# Mutating a minibinder against a DUF2533 domain-containing protein

The target is a DUF2533 domain-containing protein from Bacillus sp. V5-8f.

Target sequence: MSVHKDLIKHANKQHRTYKQFEALDEQRERYIDEAVSLCQQDKPFTTDKINEVTDKINLLATLRVVPSRKHVTPEMIKEYVNKFSSK

Starting binder: SEEIEELIELVEEIIELFERGDREDAIRRLRRLYDEVKRVFGPSGNPLAEIIKSAAKRIKRLIEGPSSPFRSKNDEDFLIILRLILQLLESLQ

In silico complex, binder last:
């Protein structure tokens, strides 16, 4: 019984960490969508909010139970908009 | 149960496909995994089943989301979720 309790306890901890990552990753995706939208409209944009969240994700990723994320540059946003959006 | 054992085998197969570099086949099997998790755990409300269903739903969103150099669709995203699902399935045996 105690071995099963240890596995469940470990799984619950991983689940909480995974849920934290999931929320951060969703927030990161929303900030990316915002930057893409501004870029498509030829409006000023930054990737600062994206990368603040990316740093939080990468801190969680040191626990090796969630993936890491790359920082996003304004050039990456521009390249995405030019490649996958008609101008 | 037999259903859980079948899910374990499917997850292990998908992990092996990713490790071999058979990404396309792995993605096809991930779609089947989502459907099977919904079928097996859909009526269940216990905490482990809820975690398993949530993880499978994340896989589905990853598969259906747009592909881009700054959005997550790399193999590690899938493998981390698959390892969690495998651990939880094994705990139900």
């Amino acid at each position: 019984m105690s071995v099963h309790k240890d596995l469940i306890k470990h799984a619950n901890k991983q689940h909480r960490t995974y849920k934290q990552f999931e929320a951060l990753d969703e927030q990161r995706e929303r900030y990316i969508d915002e930057a893409v939208s501004l870029c498509q409209q030829d409006k000023p944009f930054t990737t600062d909010k994206i990368n603040e969240v990316t740093d939080k994700i990468n801190l969680l990723a040191t626990l090796r139970v969630v993936p890491s994320r790359k920082h996003v540059t304004p050039e990456m946003i521009k390249e995405y908009v030019n490649k996958f959006s008609s101008k | 149960s037999e259903e859980i054992e079948e899910l374990i085998e499917l997850v292990e197969e998908i992990i092996e496909l990713f490790e071999r570099g058979d990404r396309e086949d792995a993605i096809r099997r991930l779609r089947r995994l989502y459907d099977e998790v919904k079928r097996v755990f859909g009526p269940s409300g216990n905490p482990l089943a809820e975690i398993i269903k949530s993880a499978a739903k994340r896989i589905k969103r990853l598969i259906e989301g747009p592909s881009s150099p700054f959005r997550s669709k790399n193999d590690e995203d899938f493998l981390i979720i698959l390892r969690l699902i495998l651990q939880l399935l094994e705990s139900l045996q």

All structures and effects on binding described here are computational predictions, not measurements.

## R58W

Following R58W, the binder is predicted to bind more weakly than the starting design, which remains the reference. On binder helix 3, R58 lies against target Y18 and forms a salt bridge with D25. Tryptophan cannot pair with that acid, a possible reason the mutant has no reliable placement.

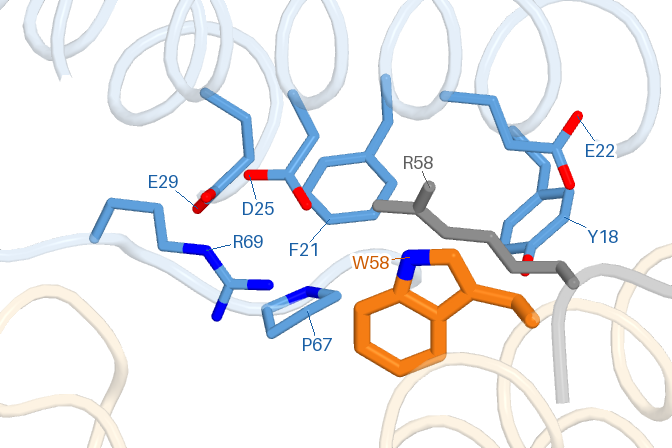
R58W near target Y18, D25 and R69, with the old side chain gray, the new one orange and target residues blue. Only one of the repeated predictions is pictured each time, with dashes for its possible hydrogen bonds; the description keeps to bonds found in a majority of the models.

## S68D + I80T

The predicted consequence of S68D + I80T is weakened binding. Binder loop residue S68 has no lasting contact, whereas I80 on helix 4 covers target V65 and V66. Smaller, polar threonine probably suits those valines poorly, though the docking is uncertain and either mutation could be responsible.

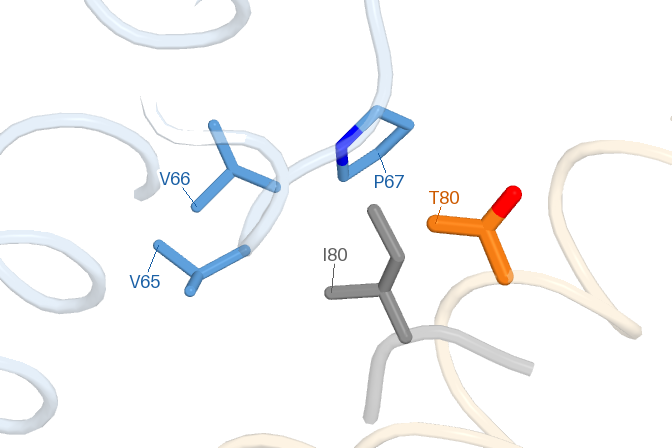
I80T beside target V65, V66 and P67.

## F70Y

For F70Y, the computed verdict is a loss. The binder's loop residue F70 nestles among target I32, V72, M76, I77 and Y80, with a backbone hydrogen bond to R28. The mutant cannot be placed reliably, suggesting that this hydrophobic pocket resists even an added hydroxyl.

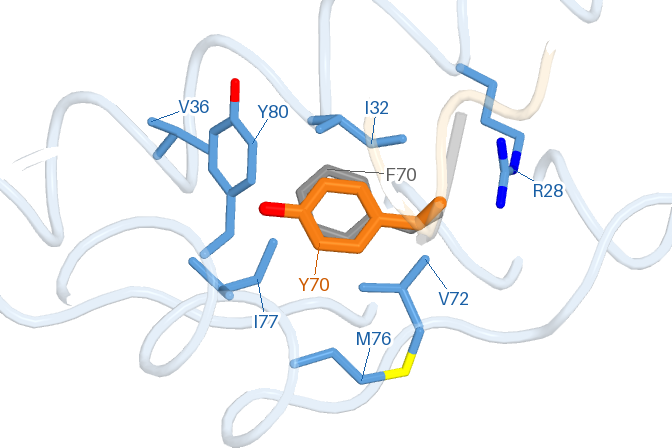
F70Y among target R28, I32, V72, M76, I77 and Y80.

## F70S + R71Y

Modelling F70S + R71Y suggests poorer binding. Binder R71 has no consistent partner, while serine at 70 would leave the pocket largely empty. That is the likelier cause, although no dependable complex emerges to inspect.

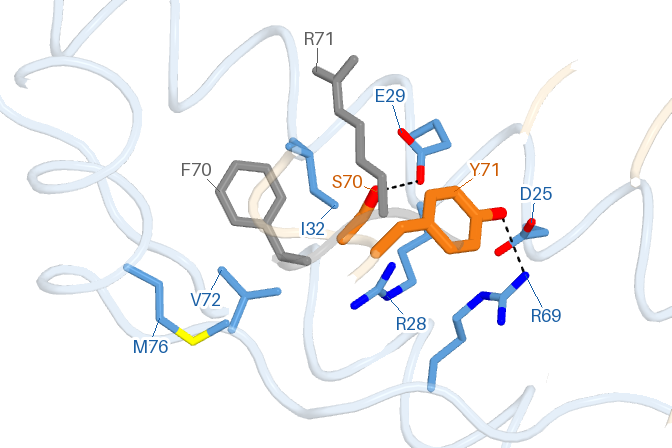
F70S + R71Y near target R28, I32, R69, V72 and M76.

## P47E + L84F

According to the prediction, P47E + L84F binds better and becomes the reference. On binder helix 3, E47 touches target I8 and hydrogen-bonds to N12, where proline had no regular contact. On helix 4, leucine only grazes target Q14 and Y18, but the larger F84 rests against A11 and Q14. Either mutation may contribute.

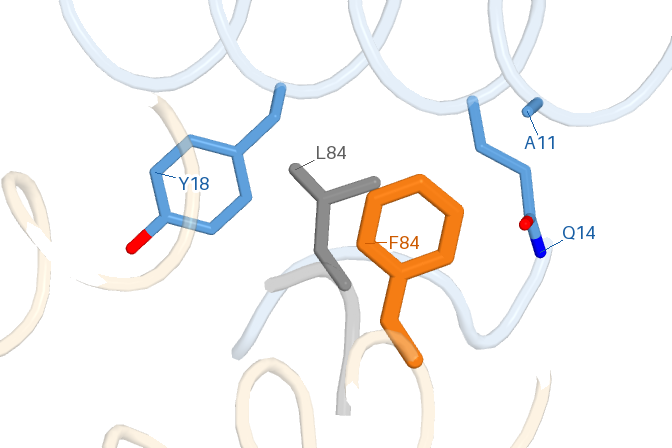
L84F beside target A11, Q14 and Y18.

## S67R + P69V

Following S67R + P69V, the binder is expected to bind more strongly, and both loop mutations join the reference. Previously unengaged, position 67 now forms salt bridges with target E29 and D33 and touches I32 and Y80. Binder V69 keeps proline's contact with Y80 and adds a backbone hydrogen bond to target K70, perhaps because valine has the amide hydrogen that proline lacks.

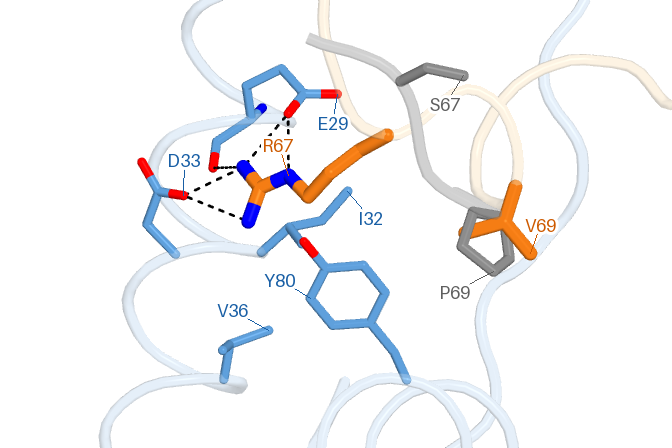
S67R + P69V near target E29, I32, D33 and Y80.

## R67K

The computed consequence of R67K is roughly preserved binding, so the reference keeps arginine. Lysine retains the charge but none of the persistent contacts, including the salt bridges to target E29 and D33. Those contacts may therefore matter less than they appear to.

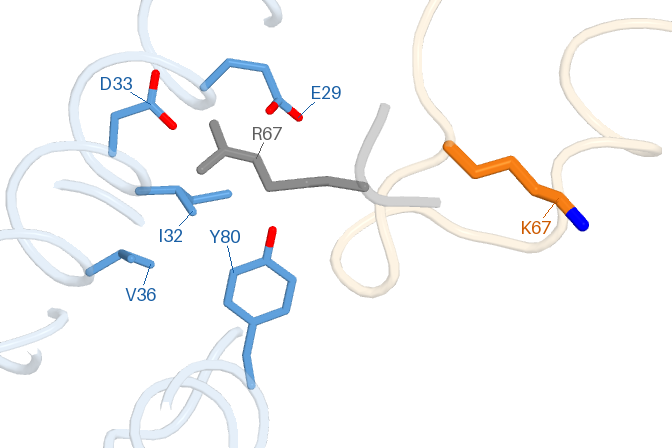
R67K near target E29, I32, D33 and Y80.

## V69D + E76Y

For V69D + E76Y, the predicted verdict is a large loss. Binder D69 gives up target Y80 and the backbone bond, merely brushing K70. On helix 4, tyrosine loses E76's contact with target P67 and its hydrogen bonds to target S68, and only skims R64. Both losses plausibly count.

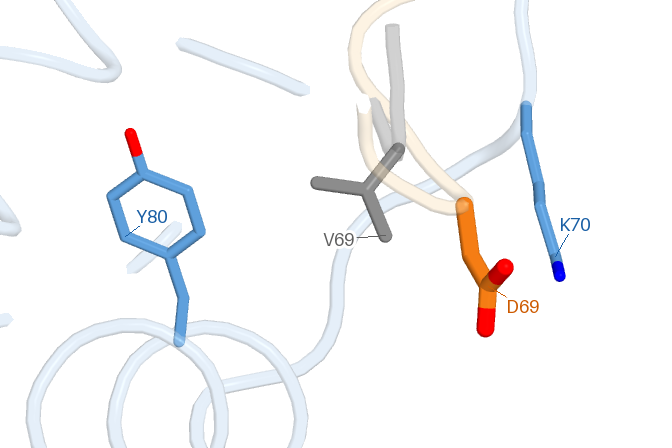
V69D beside target K70 and Y80.

## R58D + S91E

Modelling R58D + S91E suggests poorer binding. In the reference, binder R58 engages target H15, Y18 and E22. Aspartate instead pairs with target R69 and touches F21, but sits near the like-charged D25. On helix 4, E91 loses serine's contact with target L7. The binder shifts, and its R61 salt bridge to target E22 breaks.

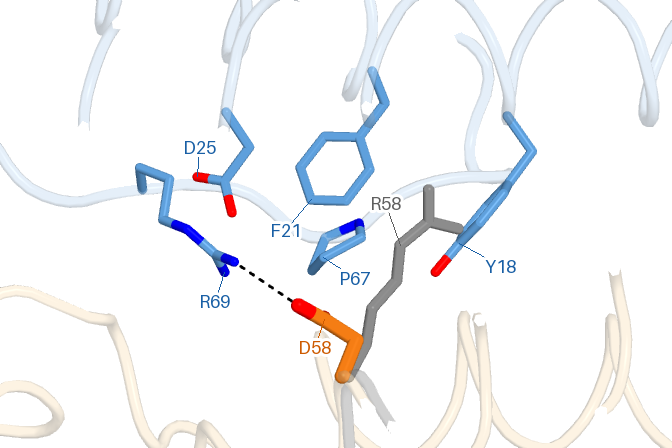
R58D near target Y18, F21, D25 and R69, with the old binder overlaid on the new pose.

## R58Q + L88F

According to the prediction, R58Q + L88F binds far worse than the reference. Neutral Q58 touches target Y18 and F21, but the binder shifts and both salt bridges to target E22 disappear, again suggesting a role for positive charge at 58. On helix 4, F88 loses leucine's faint contacts with target L7 and A11.

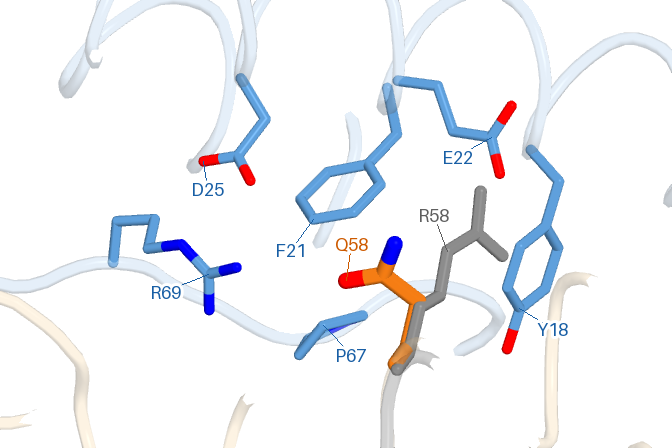
R58Q near target Y18, F21, E22 and D25, with the old binder overlaid on the new pose.

## L48I + L62M

Following L48I + L62M, predicted binding is much weaker. Both sit on binder helix 3: I48 meets target I8, where leucine skims H4, L7 and A11, and M62 newly brushes P67. These small changes hardly explain the drop, but binder R58 and E76 also lose hydrogen bonds to target H15 and S68, respectively.

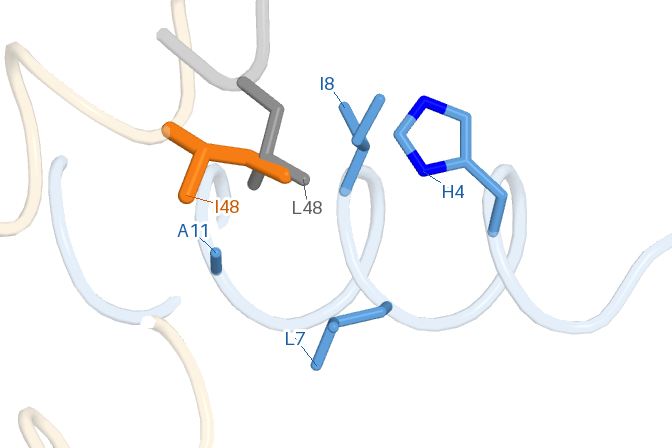
L48I among target H4, L7, I8 and A11.

## R67S + F84L

The expected consequence of R67S + F84L is greatly weakened binding. These reversions remove the side chains that reach target E29 and D33 and cover A11 and Q14, and the docking becomes uncertain. Since lysine at 67 is tolerated without lasting contacts, suspicion leans toward the missing ring, although serine also removes a charge.

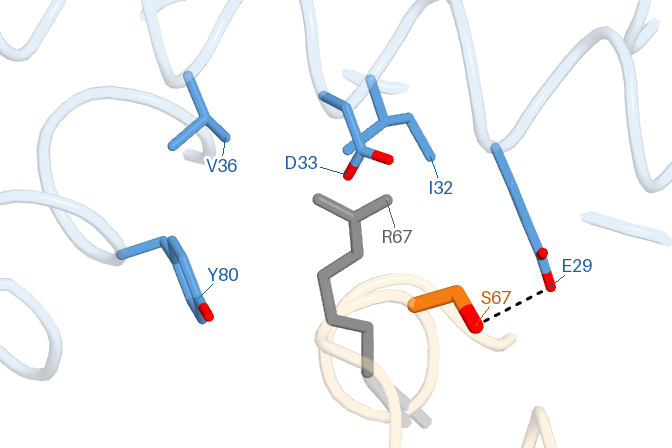
R67S near target E29, I32, D33 and Y80.

## S72Q + F84T

For S72Q + F84T, the computed verdict is a large loss, with no trustworthy pose. Binder loop residue S72 hydrogen-bonds to the backbone of target S68, which longer glutamine may not manage. Threonine at 84 is probably too small to cover target A11 and Q14.

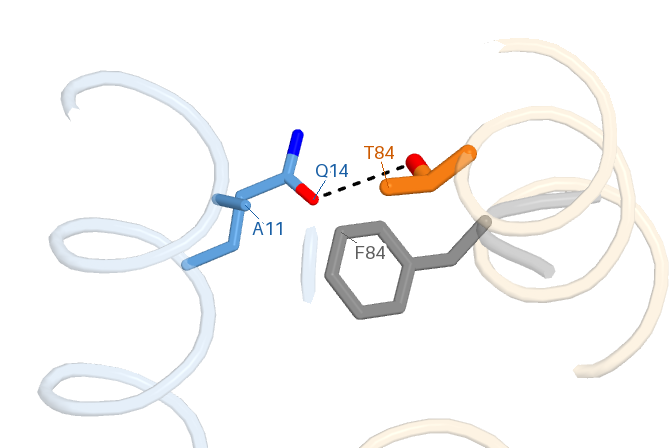
F84T beside target A11 and Q14.

## L62F + Q87E

Modelling L62F + Q87E suggests much poorer binding and yields no reliable complex. Binder L62 has no regular target partner, and Q87 on helix 4 only grazes target Q14, so contacts leave this result unexplained.

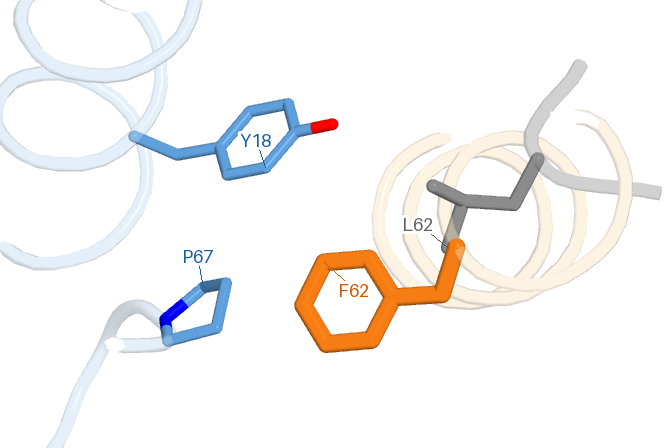
L62F near target Y18 and P67.

## S54H + F84G

According to the prediction, S54H + F84G binds far worse, and its placement is uncertain. On binder helix 3, histidine adds bulk where serine just reaches target H15. Glycine removes the ring from target A11 and Q14 and may destabilize helix 4, though neither mutation is isolated.

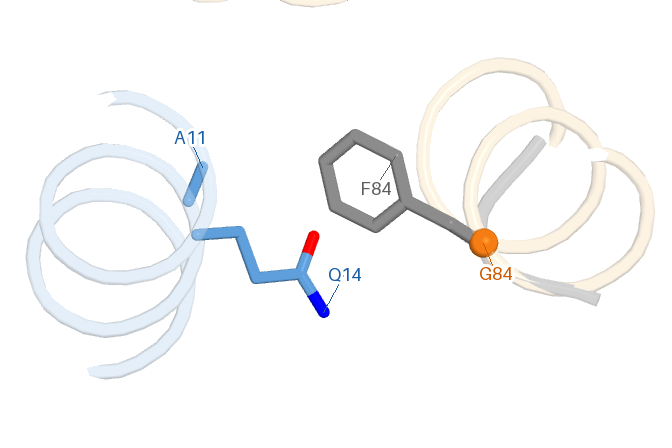
F84G beside target A11 and Q14.

## E76Q + I80M

Following E76Q + I80M, the binder is predicted to bind much more weakly. Binder M80 keeps target V65 and V66, exchanging P67 for R64. Q76 loses glutamate's hold on target P67 and S68, hinting that a carboxylate accepts those hydrogen bonds better than an amide does.

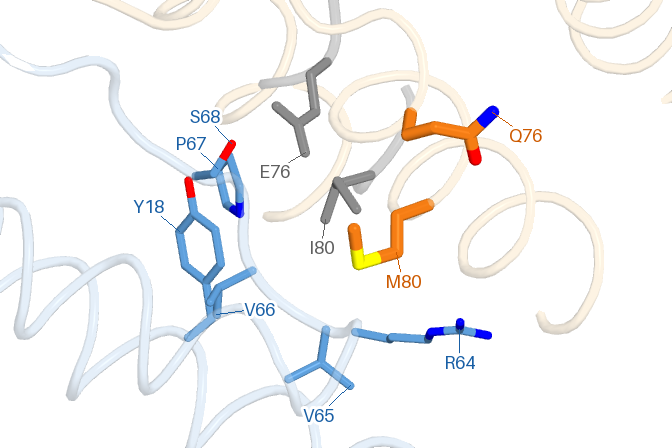
E76Q + I80M along target R64, V65, V66, P67 and S68.

## S54A + R71Y

The predicted consequence of S54A + R71Y is weakened binding. Binder Y71 removes a like-charge encounter with target R69 and hydrogen-bonds to E29, while A54 grazes E22 instead of H15. However, the binder shifts: E47 loses target N12, and R58 loses H15 and Y18, which may outweigh the local benefit.

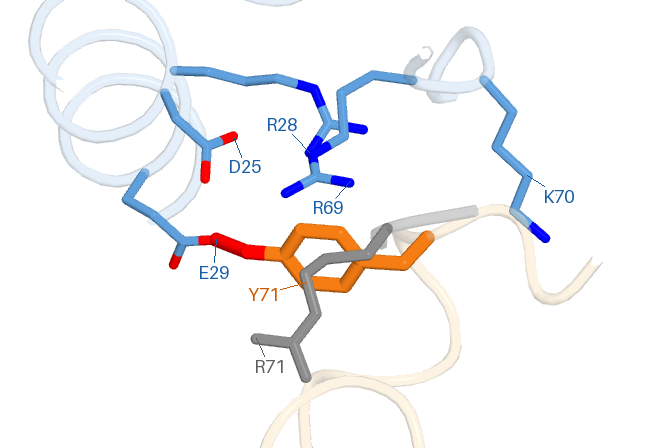
R71Y near target E29 and R69.

## I51L

For I51L, the computed verdict is a gain, and the mutation is kept. On binder helix 3, isoleucine contacts target A11 and N12, whereas leucine lies against H15. Nearby, binder L48 settles against target H4 and I8, although R67 loses I32. Moving the side chain's branch outward may let the helices fit more closely.

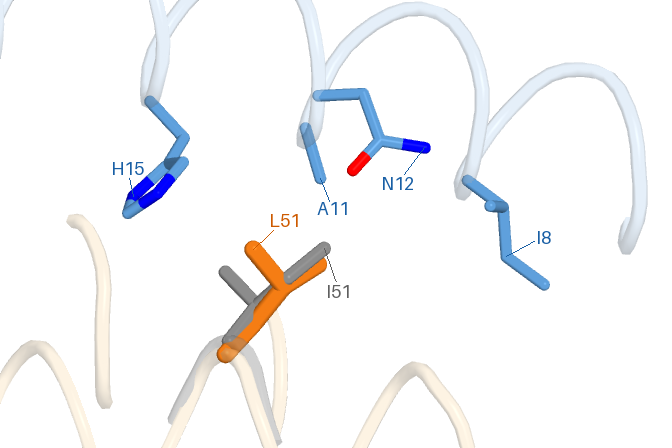
I51L among target I8, A11, N12 and H15.

## What this target favors

The best design carries P47E + I51L + S67R + P69V + L84F. It has a confidently modelled interface and is predicted to bind far better than the starting binder.

Final binder: SEEIEELIELVEEIIELFERGDREDAIRRLRRLYDEVKRVFGPSGNELAELIKSAAKRIKRLIEGPRSVFRSKNDEDFLIILRFILQLLESLQ

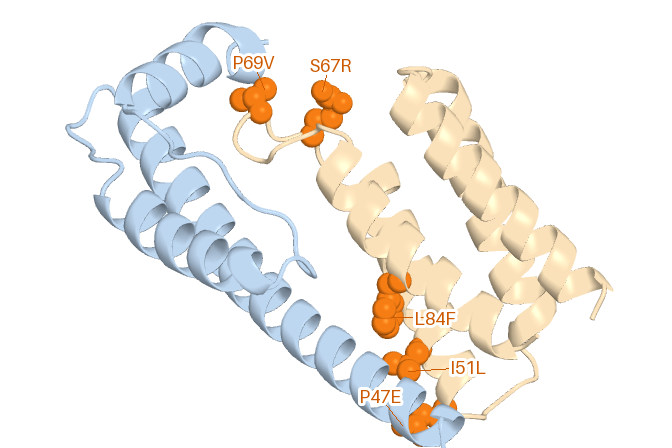
The final complex, with the target pale blue, the binder pale orange and side chains that differ from the start as orange spheres.

The predictions favor hydrophobic anchors on the binder: F70 in the pocket of target I32, V72, M76, I77 and Y80; I80 against V65, V66 and Y18; and L51 against H15. F84 over target A11 and Q14 and V69 beside Y80 also appear useful, though neither is tested alone.

Around these, the models favor binder arginines at 58 and 61 facing target E22, and acids at 47, 76 and 77 meeting target N12, S68 and R69, respectively. Binder position 67 accepts arginine or lysine.

They argue against polar groups at binder position 70, smaller side chains at 84, and losing the charge at 58 or 76. A new contact is no reason to keep a mutation if it displaces established ones elsewhere.